Researcher: What is the target?

Modeller: It is a DUF6455 domain-containing protein from Ruegeria conchae, possibly just one domain of it. The site is a mostly helical surface, with hydrophobic side chains bordered by polar ones.

Researcher: The target sequence is: MPQLGRIMPHFHLVQRMARAIGADVVAAHRNGRLEQQDWAQMIHACRGCEWAHACTDWLHKNENVEKAPVACPNRAMFAAIKVGSNG

The starting design, an 88-residue minibinder, is: PSKKERRRLKRARRKAKRIIKKAEKISKGKSKLAAFRREDLAPYGMLYDYYLKSYASDLAEEIVEEMREFLKEMRRAKKAEKKRLAAQ

How do they meet?

Modeller: The binder's helix 2 lies across the target's Phe11, Trp39 and their neighbours, while its helix 3 covers the target's Ile7 and Met8. All structures and binding effects here are computed, and only experiments could confirm them.

Researcher: What does the binder edit pair Met46→Ser + Leu59→Phe do?

Modeller: Predicted affinity decreases sharply. Met46 rests against the target's His29, Gln36 and Trp39, and Leu59 against its Ile7. The variant has no reliable pose. Serine is probably too short to replace methionine, though the bulkier phenylalanine may contribute.

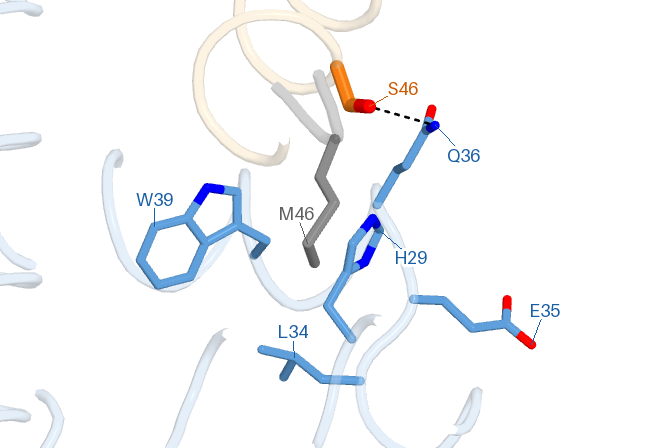
Met46→Ser near the target's His29, Gln36 and Trp39, with the old side chain gray, the new one orange and target residues blue. Each close-up shows one of several predicted models, with close polar atoms joined by dashes; the text counts only contacts that most of the models share.

Researcher: And Leu47→Met + Tyr51→Trp?

Modeller: Again, predicted affinity decreases greatly. Leu47 sits among the target's Ile7, Phe11, Ala40 and Ile43, with Tyr51 also on Ile7. Both replacements are hydrophobic, yet the binder cannot be placed with confidence, suggesting that shape matters here too.

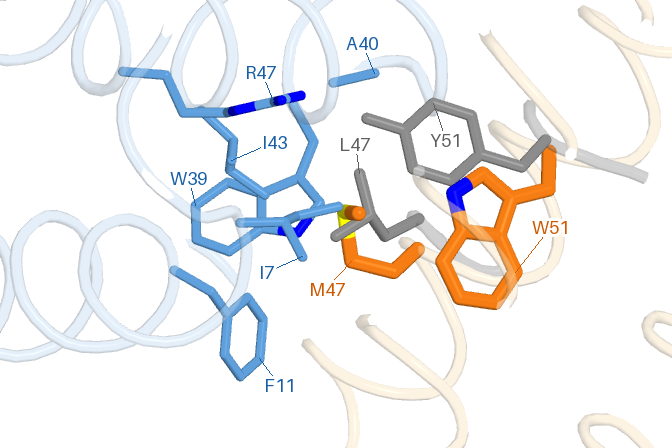
Leu47→Met + Tyr51→Trp beside the target's Ile7, Phe11, Ala40 and Ile43.

Researcher: What about Met46→Ile + Leu47→Val?

Modeller: There is a large decrease in predicted affinity, and no dependable pose. Both new side chains branch close to the backbone and reach less far, so they may fall short of the target's Trp39 and Phe11.

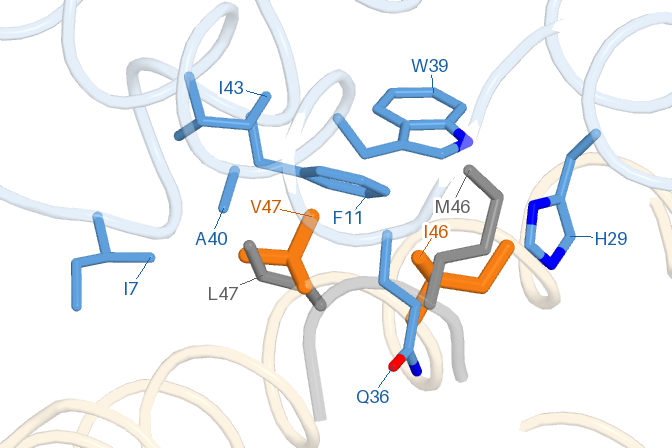
Met46→Ile + Leu47→Val with the target's Phe11, His29, Trp39 and Ile43.

Researcher: Suppose the step is Met46→Ile + Ile63→Met?

Modeller: Predicted affinity decreases steeply. Ile63 originally lies against the target's Met8, but the variant's placement is uncertain. Each loss of Met46 so far goes badly, which points toward that residue without isolating it.

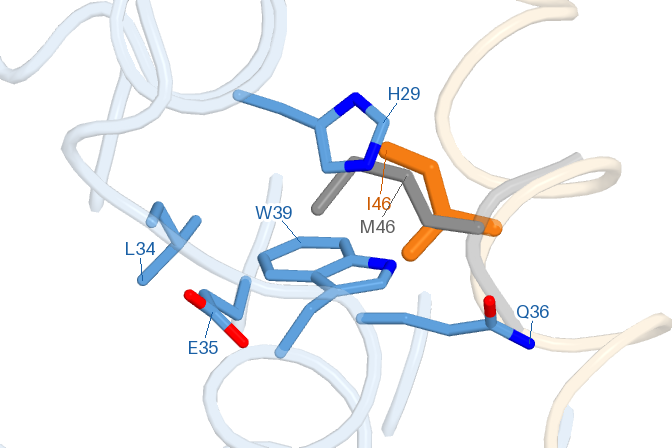
Met46→Ile facing the target's His29, Gln36 and Trp39.

Researcher: How does Tyr44→Glu + Glu66→Phe fare?

Modeller: It greatly decreases predicted affinity. Tyr44 covers the target's Met8 and Phe11, and Glu66 also meets Met8. No credible pose emerges. Trading a ring for a charge beside those hydrophobic residues is plausibly costly, and a ring at binder position 66 does not rescue it.

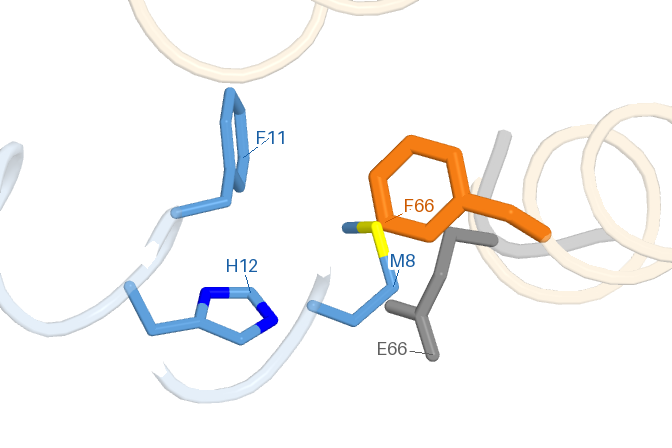
Glu66→Phe, laid onto the earlier design's pose, near the target's Met8, Phe11 and His12.

Researcher: And Ile63→Glu + Glu66→Asp?

Modeller: The decrease in predicted affinity is large. Both original residues touch the target's Met8, and the variant has no settled placement. One edit adds charge and the other shortens a side chain, so either could leave that methionine poorly covered.

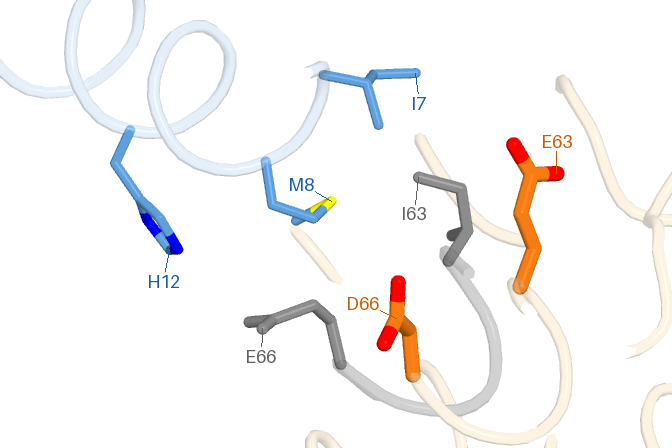
Ile63→Glu + Glu66→Asp, overlaid on the earlier design's pose, beside the target's Ile7, Met8 and His12.

Researcher: What happens with Tyr44→Val + Tyr50→Leu?

Modeller: Predicted affinity decreases by a wide margin, leaving the pose unresolved. Tyr50 spreads over the target's Gln36, Gln37 and Ala40, as Tyr44 does over its Met8 and Phe11. Smaller aliphatic side chains probably cannot replace those broad rings.

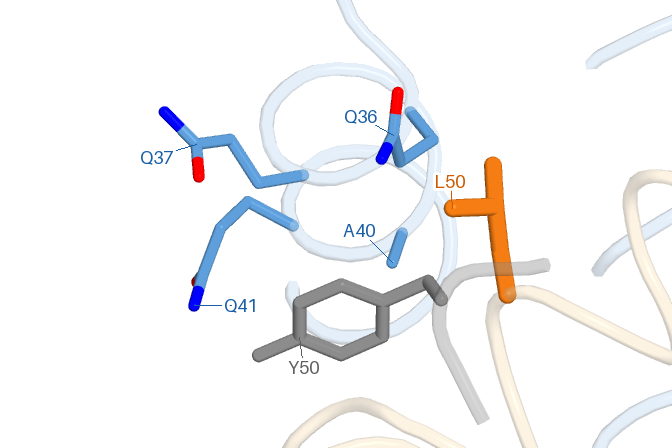
Tyr50→Leu, placed on the earlier design's pose, with the target's Gln36, Gln37 and Ala40.

Researcher: What about Tyr51→Arg + Leu59→Phe?

Modeller: Predicted affinity decreases, though less drastically. Both original residues lean on the target's Ile7, which may suit neither a charge nor a bulkier neighbour. Without a trustworthy pose that remains a guess. The starting design is still the running best.

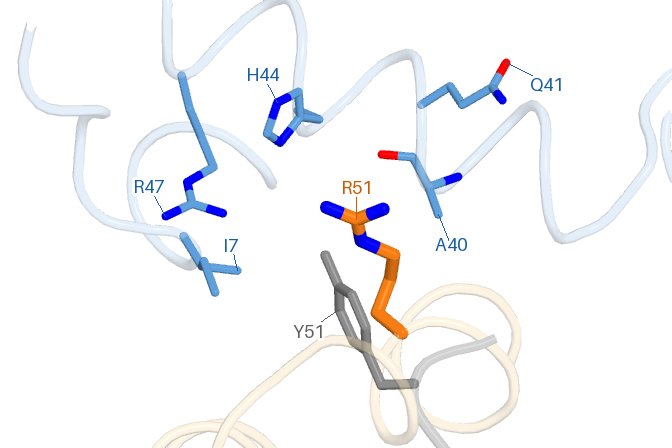
Tyr51→Arg near the target's Ile7, His44 and Arg47.

Researcher: And Asp40→Glu + Pro43→Leu?

Modeller: Predicted affinity increases, making this the running best. Leu43 keeps proline's contacts with the target's Phe11, Gln15, Val26 and Trp39, including the backbone hydrogen bond to Trp39, and adds Val25. Glu40 reaches the target's Gln15, whereas aspartate has no steady partner. Fuller packing plausibly outweighs the binder's Glu39 now lying near the target's like-charged Asp24.

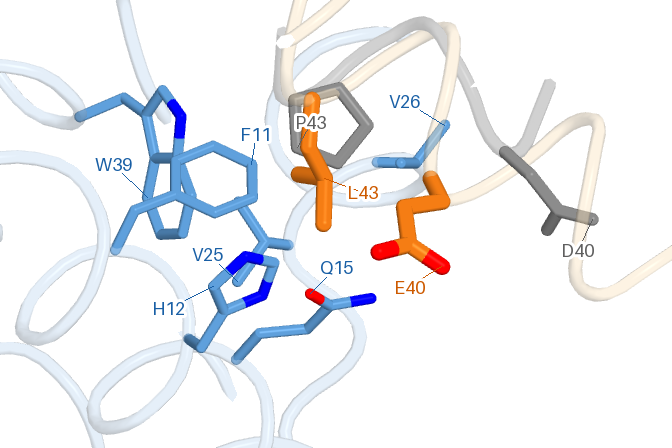
Asp40→Glu + Pro43→Leu among the target's Phe11, Gln15, Val25, Val26 and Trp39.

Researcher: On that design, what does Phe36→Glu + Ala42→Arg + Asp49→Asn do?

Modeller: It increases predicted affinity, and all three edits carry forward. Phe36 has no steady target contact, while Glu36 grazes the target's Arg19. Arg42 rests on the target's Val26, as alanine does. Asn49 gives up aspartate's hydrogen bond to the target's Gln36 and only brushes it. These contacts do not clearly explain the gain.

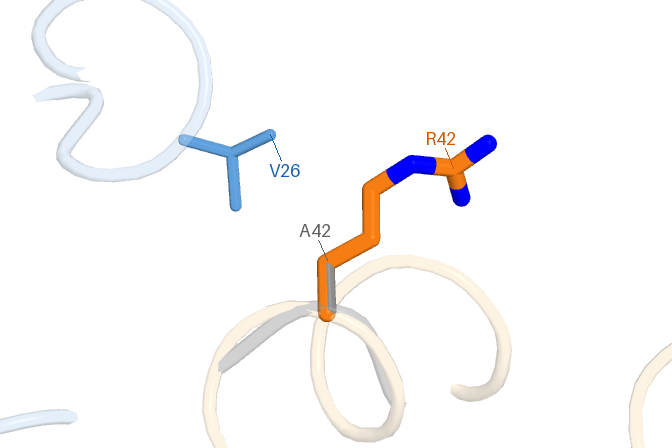
Ala42→Arg beside the target's Val26.

Researcher: How about Glu40→Leu + Leu59→Glu?

Modeller: Another increase in predicted affinity makes this the running best. Leu40 keeps the contact with the target's Gln15 and adds its Phe11, a natural partner for leucine. Glu59 lies against the target's Ile7, which Leu59 by now only skims. The binder's Tyr44 also gains packing on the target's His12, and Glu66 a hydrogen bond to it. Either edit could be responsible.

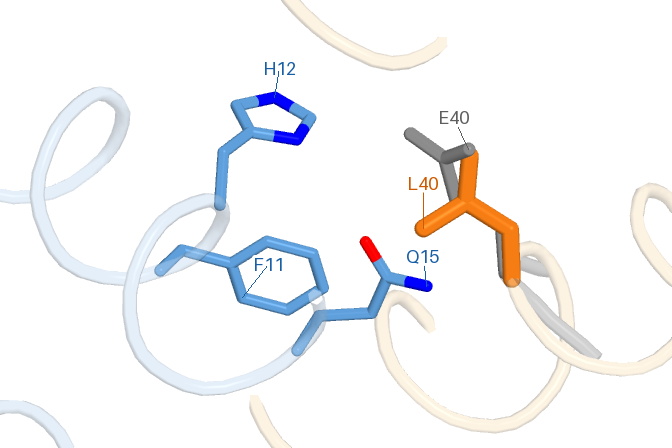
Glu40→Leu with the target's Phe11, His12 and Gln15.

Researcher: And Leu40→Glu + Ser54→Ala?

Modeller: Predicted affinity decreases sharply. Glu40 holds the target's Gln15 but loses its Phe11. Elsewhere, the binder's Glu36 loses its packing on the target's Arg19, Glu39 its salt bridge to Arg19, and Tyr44 its contact with the target's His12. Neither serine nor alanine at binder position 54 steadily touches the target, so losing leucine is the likelier cause.

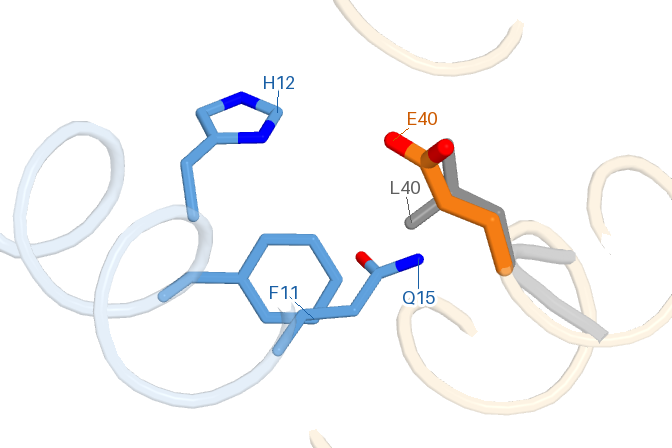
Leu40→Glu near the target's Phe11, His12 and Gln15.

Researcher: What follows from Glu36→Ala + Leu43→Phe + Glu62→Arg?

Modeller: A large decrease in predicted affinity, with no reliable pose. In the running best, Glu36 touches the target's Arg19, Glu62 its Ile7 and Met8, and Leu43 nestles between its Phe11, Val25 and Trp39. Phenylalanine may crowd that space, but the other edits could matter too.

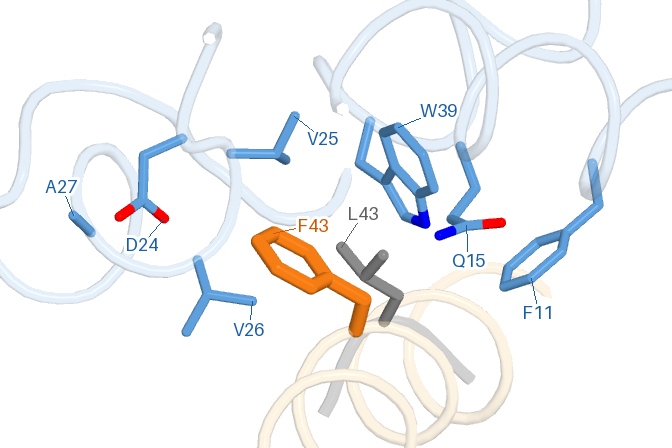
Leu43→Phe, laid onto the earlier design's pose, among the target's Phe11, Val25, Val26 and Trp39.

Researcher: And Arg42→Asn + Leu43→Arg?

Modeller: Here predicted affinity decreases heavily. Arg43 keeps the target's Phe11, Gln15 and Trp39, including the backbone hydrogen bond, but loses its Val25 and Val26. Asn42 scarcely reaches Val26. The binder's contacts with the target's Arg19 go too, as does Tyr44's with His12. Polar side chains seem poor cover for those valines.

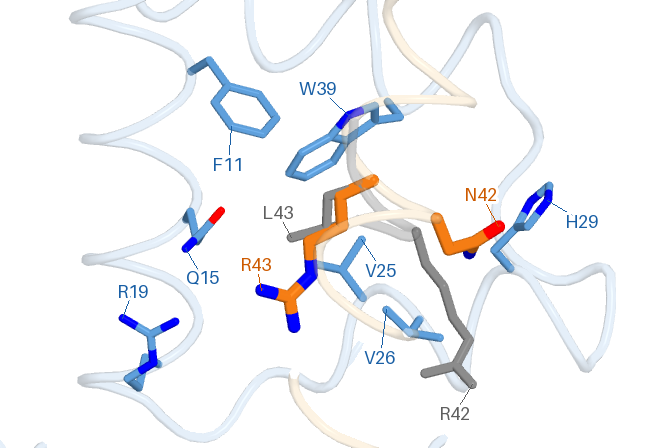
Arg42→Asn + Leu43→Arg with the target's Phe11, Val25, Val26 and Trp39.

Researcher: What about Leu43→Trp + Ile63→Thr?

Modeller: This greatly decreases predicted affinity, and the binder's placement becomes uncertain. Tryptophan may be too large for the space leucine fills beside the target's Val25 and Trp39, while threonine offers the target's Met8 less hydrophobic surface than isoleucine.

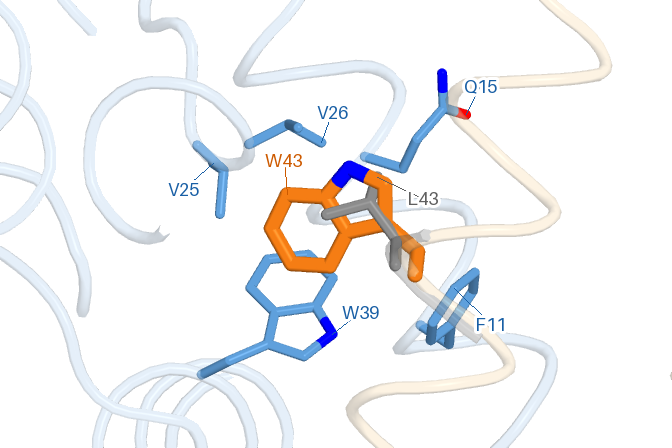
Leu43→Trp, overlaid on the earlier design's pose, near the target's Phe11, Val25, Val26 and Trp39.

Researcher: How does Glu36→Lys + Arg42→Lys compare?

Modeller: Predicted affinity is essentially unchanged, and the running best stays. Lys36 still lies against the target's Arg19, despite their like charges, and Lys42 keeps the contact with its Val26. A negative charge at binder position 36 therefore seems dispensable.

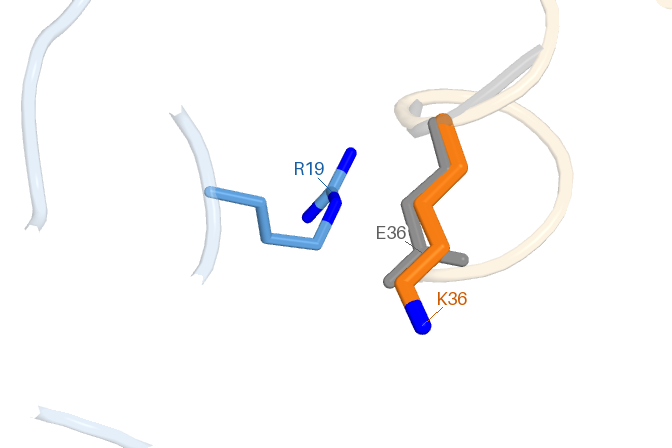
Glu36→Lys next to the target's Arg19.

Researcher: And Glu39→Asp + Met46→Lys?

Modeller: Predicted affinity decreases steeply, without a dependable pose. The shorter aspartate may miss Glu39's salt bridge to the target's Arg19. Lysine has roughly methionine's reach, but would bring a charge toward the target's His29 and Trp39. Their effects cannot be separated.

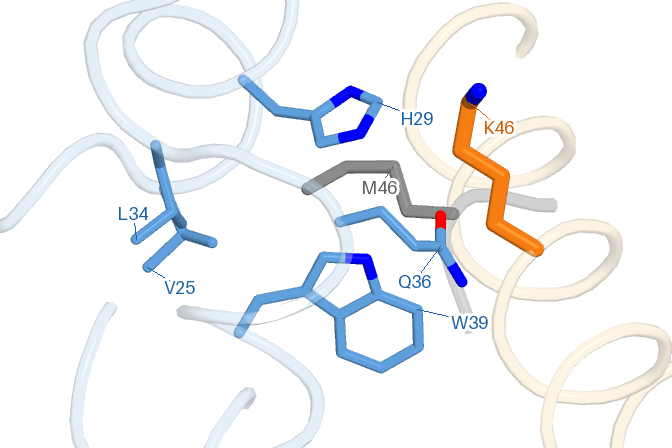
Met46→Lys facing the target's His29, Gln36 and Trp39.

Researcher: What does Glu36→Met + Tyr44→Phe do?

Modeller: It decreases predicted affinity. Met36 still touches the target's Arg19. Phe44 keeps the target's Met8 and Phe11 but loses its His12. Since binder position 36 appears to tolerate lysine, the missing tyrosine hydroxyl is the more plausible cause.

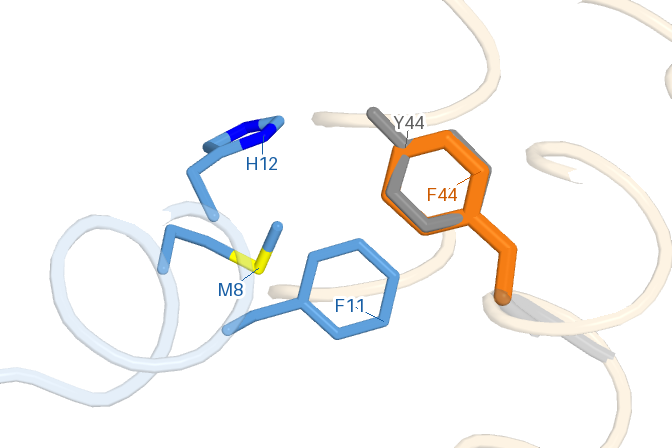
Tyr44→Phe beside the target's Met8, Phe11 and His12.

Researcher: Which design is best overall?

Modeller: The one carrying Phe36→Glu + Asp40→Leu + Ala42→Arg + Pro43→Leu + Asp49→Asn + Leu59→Glu. Its predicted affinity is far above the start's, and its interface is modelled with confidence.

Its sequence is: PSKKERRRLKRARRKAKRIIKKAEKISKGKSKLAAERRELLRLYGMLYNYYLKSYASDEAEEIVEEMREFLKEMRRAKKAEKKRLAAQ

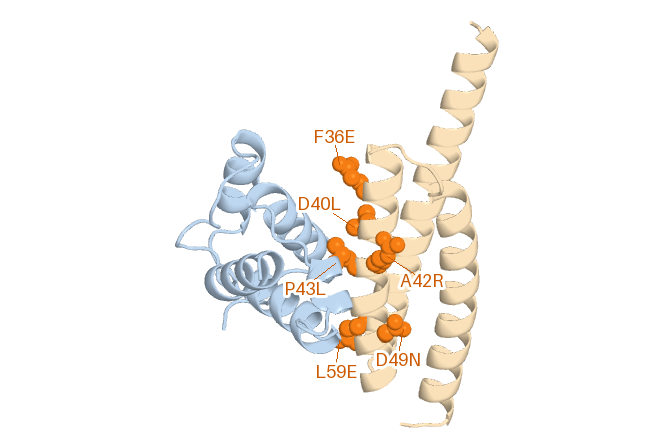
The final complex, with the target pale blue, the binder pale orange and side chains that differ from the start as orange spheres.

Researcher: So what does this target want from a binder?

Modeller: The predictions favor a closely fitted hydrophobic face on helix 2. Binder positions 40, 43 and 47 suit leucines around the target's Phe11, with Leu43 also reaching its Val25, Val26 and Trp39. Met46 supplies a long, uncharged side chain against the target's His29 and Trp39. Binder Tyr44 covers the target's Met8, Phe11 and His12, Tyr50 its Gln36, Gln37 and Ala40, and Tyr51 its Ile7.

Around that face, the predictions favor long polar side chains. The binder's Glu39 pairs with the target's Arg19, and Lys53 hydrogen-bonds to its Gln36. On helix 3, Glu59, Glu62 and Glu66 join the hydrophobic Ile63 over the target's Ile7 and Met8, with Glu66 hydrogen-bonding to its His12. Binder positions 36 and 42 appear to accept lysine.

Since edits always come in groups, individual preferences are inferences. The predictions argue against charges at binder positions 40, 43, 44 and 46, large rings at 43, shorter side chains at 46 and 47, and giving up the tyrosines or Ile63.